# Side-chain replacements in a nanobody directed at a DUF4326 protein

The target was a DUF4326 domain-containing protein from Phaeodactylibacter sp., possibly one domain of a longer chain. The site comprised its N-terminal segment, a helical face and nearby loops, including the C-terminal tail.

Target sequence: MPKRIHRKTRYTKLPEGAVLVTRGSRWGNPFRLVEHGGEYTREESIRLYREYIIKKIREEPERYDLSLLRGKDLACSCKLEELCHGDVLLELANGPAFA

Starting nanobody: DVQLVESGGGLVQAGGSLRLSCAASGFTIGGYSMYWGRQAPGKGREWVSGIYSFGDVTAYASSVKGRFTISRDNAKNTLYLQMNNLKPEDTALYYCVKYAFRRDKAEGAVEYTFYWGQGTQVTVSS

Folding the sequences together gives this model.
């Protein structure tokens, strides 16, 4: 079962096959939280990220290819008890597909 | 305990309309992605429509886009599927589905799960 992994620091060694979805990757969330100097609450940031990443997948399907994430654990800096964009990516990559 | 109870199915003539309801209990529907799936006689399950957590972003299978509308009423904790211009090929058992992450702090992981309702039958005659 693919899962979200909490990466405590950038030096934390990732399990084999895990994919980084942090801000430095193509999967990063550009909607920064107020607590990190941005404009958004966590709920707003996640809602906006979903709309944003769906648009990116449509417009640049080779760069934002969900098959690169399917079945893979996703690593981010968010605590596991908090919602994050990694949860959105898990859902899109491994959840329902609409033909 | 999570419960999803679908209703509103029935027999309808082609071109007609039905509104399916899914009464949810054990959780607050607005915080989760919710889906409708269906299974036609002799065929596998297919996804029909979804409405994602924390908002009103929706998705539809191409075969129903423009005819079906997913919505939810957070005050009534109920998911809906408005089905217009029904066709015989829409005949199926329709399921309400909840998508949720289950957090496991001991293992440092988050896993996902689908919760399926019992289904409501829709039969479209010509």
């Amino acid at each position: 079962m693919p899962k979200r992994i909490h990466r405590k620091t950038r030096y934390t060694k990732l399990p084999e096959g895990a994919v980084l979805v942090t801000r430095g990757s193509r999967w990063g969330n550009p909607f920064r939280l107020v607590e990190h100097g941005g404009e958004y609450t966590r709920e707003e940031s996640i809602r906006l990220y979903r709309e944003y990443i769906i648009k990116k997948i449509r417009e640049e399907p080779e760069r934002y290819d969900l098959s690169l994430l399917r079945g893979k654990d996703l690593a981010c800096s968010c605590k596991l008890e908090e919602l994050c964009h990694g949860d959105v990516l898990l859902e899109l990559a491994n959840g329902p597909a609409f033909a | 305990d999570v419960q999803l109870v679908e209703s509103g199915g029935g027999l309808v003539q082609a071109g007609g309309s039905l509104r399916l309801s899914c009464a949810a209990s054990g959780f607050t529907i607005g915080g989760y992605s919710m889906y409708w799936g269906r299974q036609a006689p002799g065929k596998g399950r297919e996804w029909v429509s979804g409405i994602y957590s924390f908002g009103d972003v929706t998705a539809y299978a191409s075969s129903v886009k423009g005819r079906f509308t997913i919505s939810r009423d957070n005050a009534k904790n109920t998911l809906y599927l408005q089905m217009n211009n029904l066709k015989p090929e829409d005949t199926a058992l329709y399921y309400c589905v909840k998508y949720a992450f289950r957090r496991d702090k001991a293992e440092g992981a988050v896993e996902y799960t689908f919760y399926w309702g019992q289904g409501t039958q829709v039969t479209v005659s010509s």

All structures and outcomes were computed, and none was checked by experiment. Residues were numbered sequentially along each chain, not by an antibody scheme. Each mutant was made from, and compared with, the best binder so far, termed the incumbent.

## 1. Y35H + K105T

Our calculations indicated that Y35H + K105T strongly disfavored complex formation, leaving no reliable pose. Binder Tyr35 (CDR1) had hydrogen-bonded to target Glu91 and packed against Pro96 and Phe98, whereas binder Lys105 (CDR3) only grazed target Glu81. The tyrosine was the likelier loss, but the replacements were not separated.

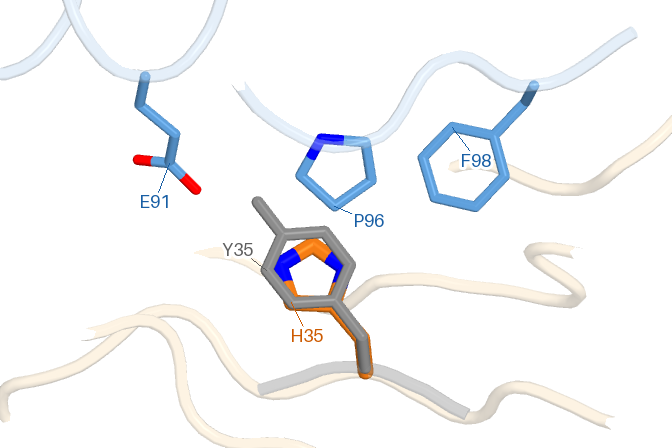
Y35H overlaid on the earlier pose near target Glu91, Pro96 and Phe98, with the old side chain gray, the new orange and the target blue. These views use one predicted model apiece and draw its polar contacts as dashes; a bond that most other predictions lack is treated as absent in the text.

## 2. S53A

S53A appeared to have essentially no effect on predicted binding, and the incumbent stayed. Binder Ser53 (CDR2) had hydrogen-bonded to target Arg50, which alanine merely brushed. Some CDR3 contacts with target Arg4 and Leu80 also lapsed. The hydroxyl seemed dispensable in this background.

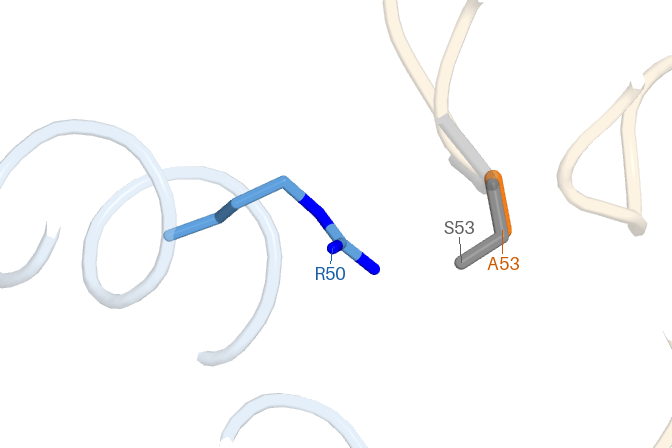
S53A beside target Arg50.

## 3. Y52Q

The modelled interface after Y52Q was plausibly less stable. Binder Tyr52 (CDR2) had packed against target Arg50 and Glu91. Glutamine added a hydrogen bond to Arg50 but lost Glu91, and binder Val57 left target Glu51. A polar bond apparently did not compensate for the ring's broad surface.

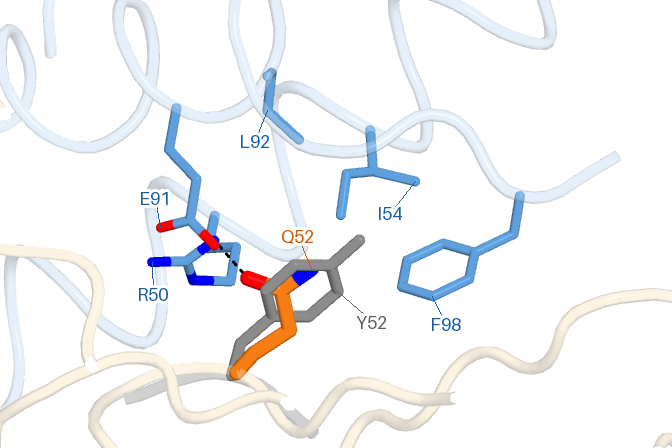
Y52Q among target Arg50, Ile54, Glu91, Leu92 and Phe98.

## 4. F54Y

Our calculations indicated that F54Y favored complex formation, and this mutant became the incumbent. Binder Phe54 (CDR2) had rested on target Glu43 and Leu83, yet tyrosine made no lasting contact. Instead, binder Tyr52 moved from target Arg50 and Glu91 to Ile54 and Leu92, and binder Val57 also reached Ile54. This more hydrophobic packing may have outweighed the loss of the bond between binder Tyr35 and target Glu91.

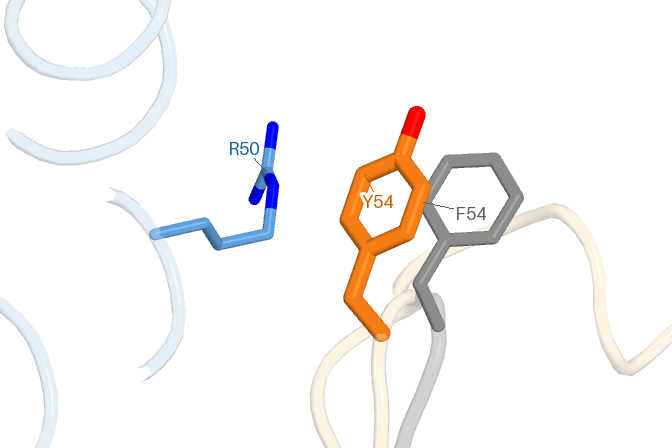
F54Y near target Arg50, with the old binder overlaid on the new pose.

## 5. Y35D

Y35D appeared to impair predicted binding severely, and no dependable pose emerged. Binder Tyr35 had still packed against target Pro96 and Phe98. Like histidine earlier, aspartate was smaller and more polar, suggesting that this nonpolar patch needed a large ring.

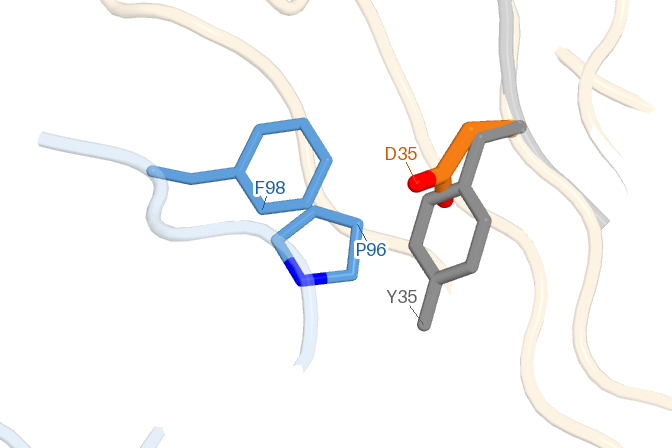
Y35D overlaid on the earlier pose beside target Pro96 and Phe98.

## 6. G55V + A106K

The modelled interface after G55V + A106K was plausibly more stable, and both replacements were carried forward. Neither original residue had made a persistent contact. Binder Val55 (CDR2) now packed against target Arg50, while binder Lys106 (CDR3) just reached target Leu80. The added valine surface offered a likely explanation, although neither replacement was tested alone.

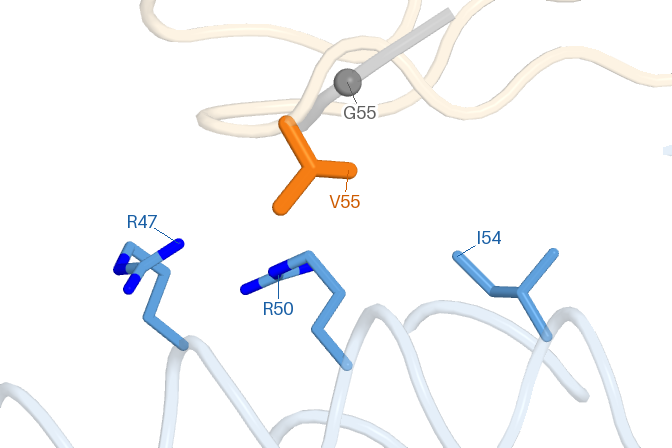
G55V near target Arg47, Arg50 and Ile54.

## 7. F101E

Our calculations indicated that F101E strongly disfavored complex formation. Binder Phe101 (CDR3) had packed against target Leu90 and Glu91. Glutamate gave up that packing and placed a negative charge near target Asp87, probably causing repulsion. More distant contacts also disappeared, including the backbone bond from binder Ser62 to target Ala99.

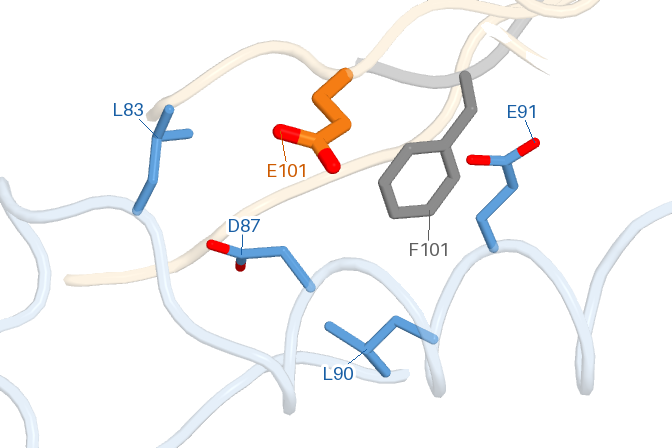
F101E among target Leu83, Asp87, Leu90 and Glu91.

## 8. S33G

S33G appeared to impair predicted binding greatly, with no trustworthy pose. Binder Ser33 (CDR1) had only lightly touched target Glu91 in the incumbent, too little to explain the result. Glycine may have loosened the loop.

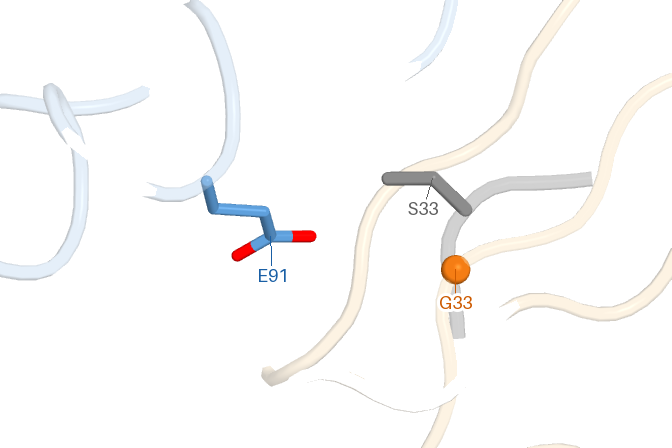
S33G beside target Glu91.

## 9. S53A + Y54G

The modelled interface after S53A + Y54G was plausibly far less stable, and the binder could not be placed reliably. Binder Ser53 by then hydrogen-bonded to both target Arg50 and Glu91, while binder Tyr54 grazed Arg50. Since S53A had been tolerated earlier, either the serine had gained importance or the neighboring glycine had disturbed CDR2.

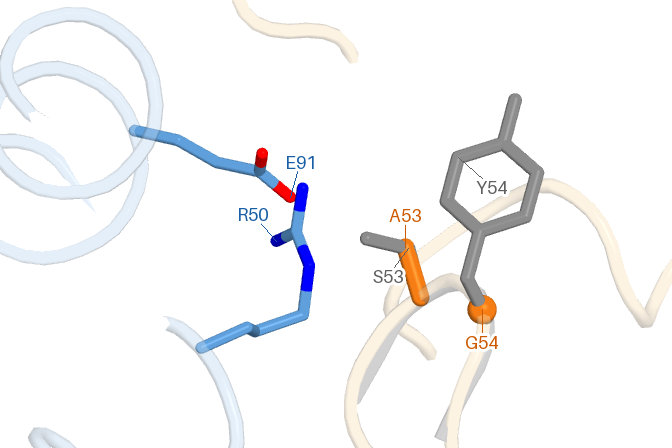
S53A + Y54G overlaid on the earlier pose near target Arg50 and Glu91.

## 10. V55W

Our calculations indicated that V55W heavily disfavored complex formation, yielding no credible pose. Binder Val55 had packed against target Arg50, and the much larger indole probably did not fit against that helix.

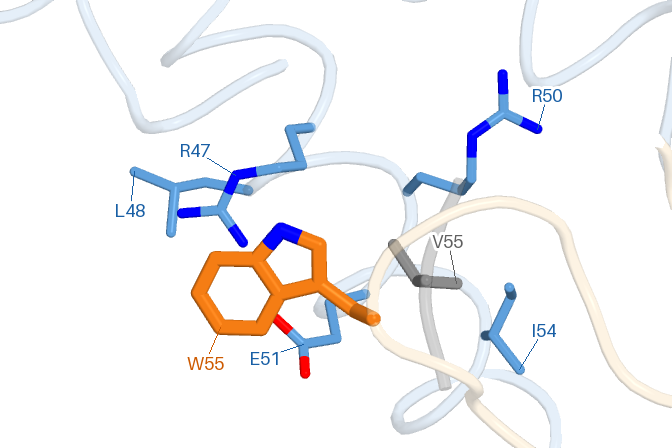
V55W overlaid on the earlier pose near target Arg47, Leu48, Arg50, Glu51 and Ile54.

## 11. G108Y + F114Y

G108Y + F114Y, both in CDR3, appeared to impair predicted binding. Binder Gly108 had formed a backbone hydrogen bond with target Arg4, which tyrosine traded for packing on Leu80 and Glu81. Binder Tyr114 retained the phenylalanine's contact with target Pro96 but not Gly95. Either loss could have contributed.

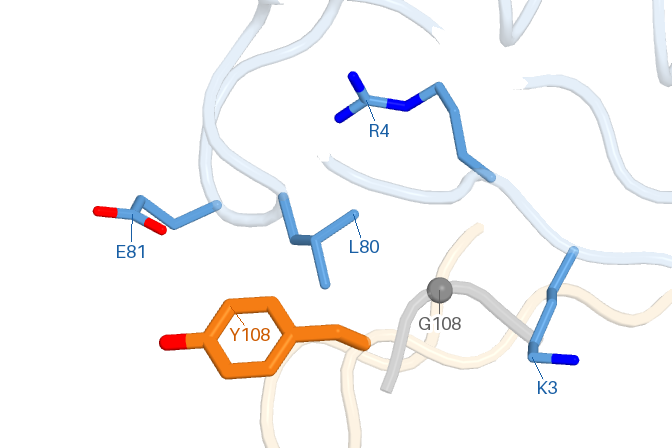
G108Y near target Lys3, Arg4, Leu80 and Glu81.

## 12. F101W + E107R

The modelled interface after F101W + E107R was plausibly much less stable, and the pose was unresolved. Binder Phe101 had lain on target Leu90 and Glu91, and binder Glu107 (CDR3) had skimmed target Lys3, Arg4 and Leu80. Crowding by tryptophan, repulsion between the new arginine and the basic N-terminus, or both may have been responsible.

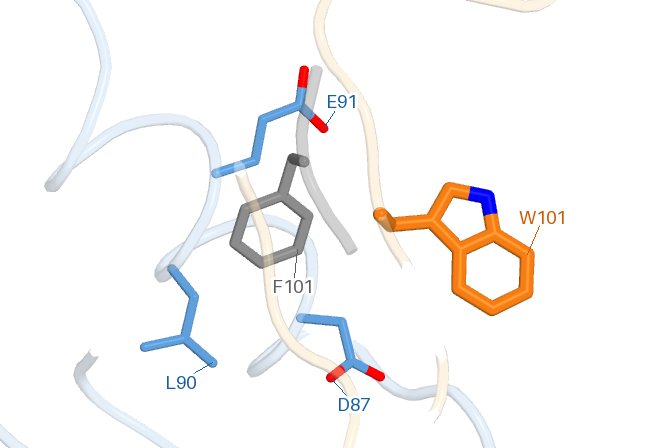
F101W near target Asp87, Leu90 and Glu91.

## 13. A109E

Our calculations indicated that A109E favored complex formation, making this mutant the incumbent. Alanine and glutamate at this CDR3 position both made only marginal contact with target Pro2 and Lys3. Elsewhere, binder Tyr99 gained packing on target Pro96, and binder Tyr112 on target Met1. Attraction to the basic N-terminus may have helped, although no salt bridge appeared.

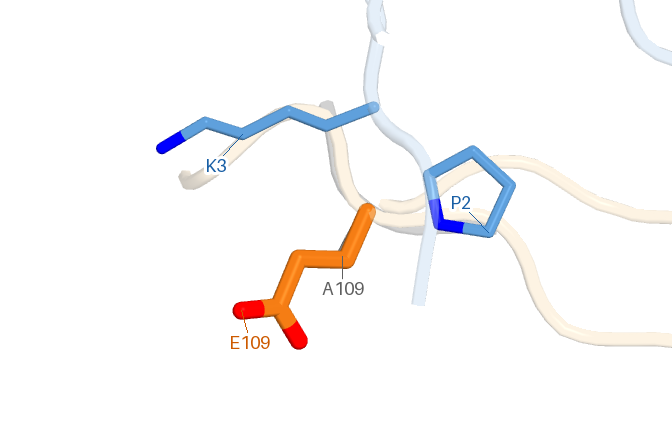
A109E beside target Pro2 and Lys3.

## 14. Y112T

Y112T appeared to impair predicted binding severely. Binder Tyr112 (CDR3) had packed against target Met1 and Asn94, whereas threonine scarcely reached Met1. Hydrogen bonds from binder Ser53 to target Glu91, and from binder Tyr99 to the target backbone at Glu91 and Gly95, were also lost. The ring thus seemed to brace the wider interface.

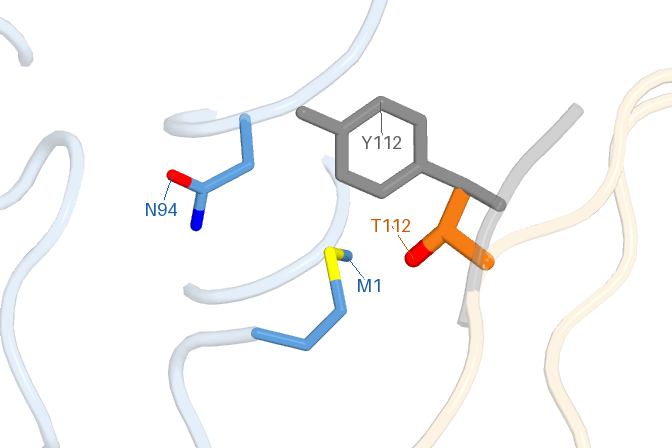
Y112T near target Met1 and Asn94.

## 15. Y112W

The modelled interface after Y112W was plausibly far less stable, with no well-defined pose. Aromatic character alone did not preserve the tyrosine's fit against target Met1 and Asn94. Together with the threonine result, this suggested a narrow tolerance for size and shape.

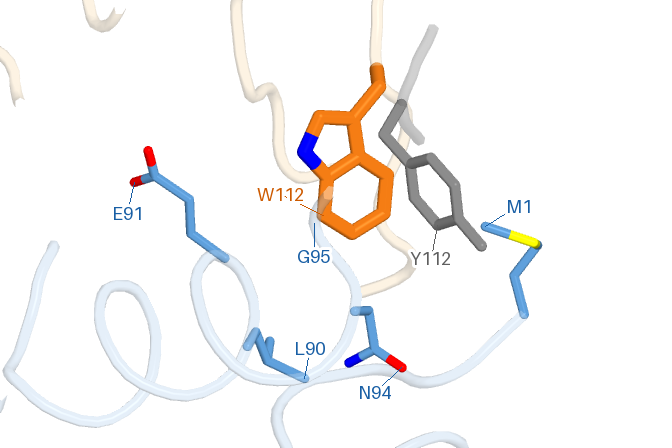
Y112W among target Met1, Leu90, Glu91, Asn94 and Gly95.

## 16. Y99V + G108N

Our calculations indicated that Y99V + G108N strongly disfavored complex formation, leaving the pose uncertain. Binder Tyr99 (CDR3) had hydrogen-bonded to the target backbone at Glu91, Asn94 and Gly95 and packed against Glu91, Gly95 and Pro96. Valine lacked both its reach and its hydroxyl. Asparagine may also have disturbed the backbone bond between binder Gly108 and target Arg4, so the cause remained ambiguous.

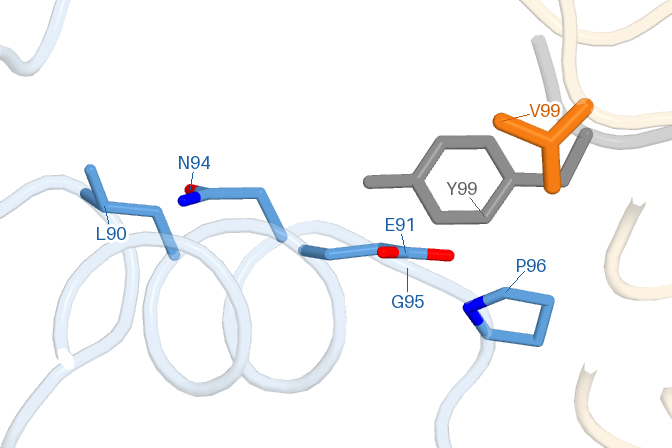
Y99V overlaid on the earlier pose near target Leu90, Glu91, Asn94, Gly95 and Pro96.

## 17. S53G

S53G appeared to impair predicted binding greatly, and no reliable pose was found. Binder Ser53 had bridged target Arg50 and Glu91 by hydrogen bonds. Given the early tolerance of alanine, the loss could have reflected this expanded role, the flexibility of glycine, or both.

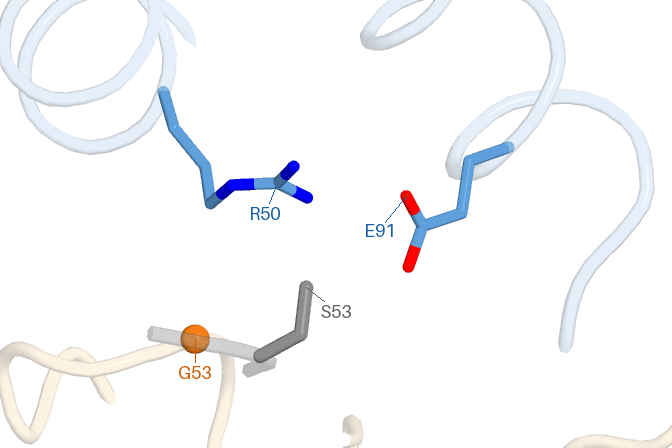
S53G overlaid on the earlier pose near target Arg50 and Glu91.

## 18. K105R + Y112T

The modelled interface after K105R + Y112T was plausibly much less stable. Binder Arg105 packed against target Glu81 as lysine had. Binder Thr112 only brushed target Met1 and Asn94, and binder Tyr99 lost target Pro96. Y112T alone had been similarly damaging, so it probably accounted for the result.

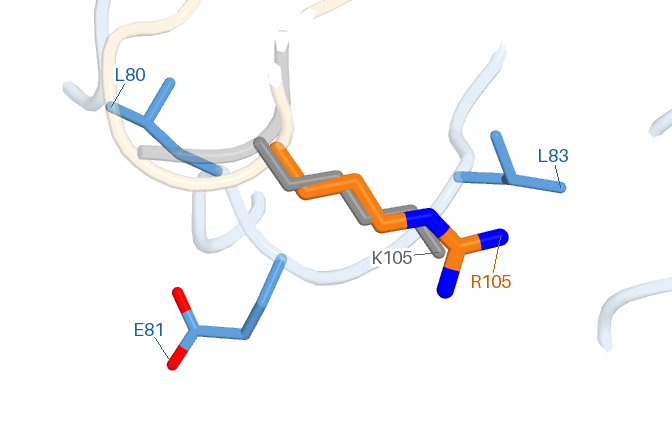
K105R near target Leu80, Glu81 and Leu83.

## The final design and the target's preferences

The best design was mutant 13, carrying F54Y + G55V + A106K + A109E. Its interface was modelled with confidence, and its predicted binding was far better than that of the starting nanobody.

Final nanobody: DVQLVESGGGLVQAGGSLRLSCAASGFTIGGYSMYWGRQAPGKGREWVSGIYSYVDVTAYASSVKGRFTISRDNAKNTLYLQMNNLKPEDTALYYCVKYAFRRDKKEGEVEYTFYWGQGTQVTVSS

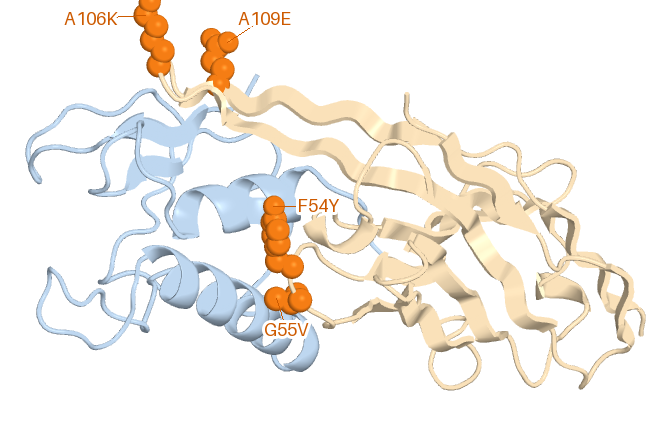
The final complex, with the target pale blue, the binder pale orange and side chains differing from the start as orange spheres.

The predictions favored aromatic residues of matched size around the target's last helix and tail: binder Tyr35 on target Pro96 and Phe98, Phe101 on Leu90 and Glu91, and Tyr112 on Met1 and Asn94. Binder Tyr99 added a hydroxyl that engaged the target backbone. Binder Trp47 on target Pro96 and Phe98, and the salt bridge from binder Arg103 to target Asp87, also contributed contacts but were never varied.

In CDR2, the predictions favored binder Tyr52 against target Ile54 and Leu92, tyrosine over phenylalanine at position 54, and a compact valine at 55 against target Arg50. They supported keeping binder Ser33 and Ser53, both hydrogen-bonded to target Glu91 in the final model. Near the basic N-terminus they favored binder Glu109 and, less certainly, Gly108 for its backbone bond to target Arg4.

The calculations argued against smaller polar residues at binder positions 35, 52 and 112, tryptophan at 55 or 112, glycine at 33 or 53, and an acidic side chain at 101, next to target Asp87.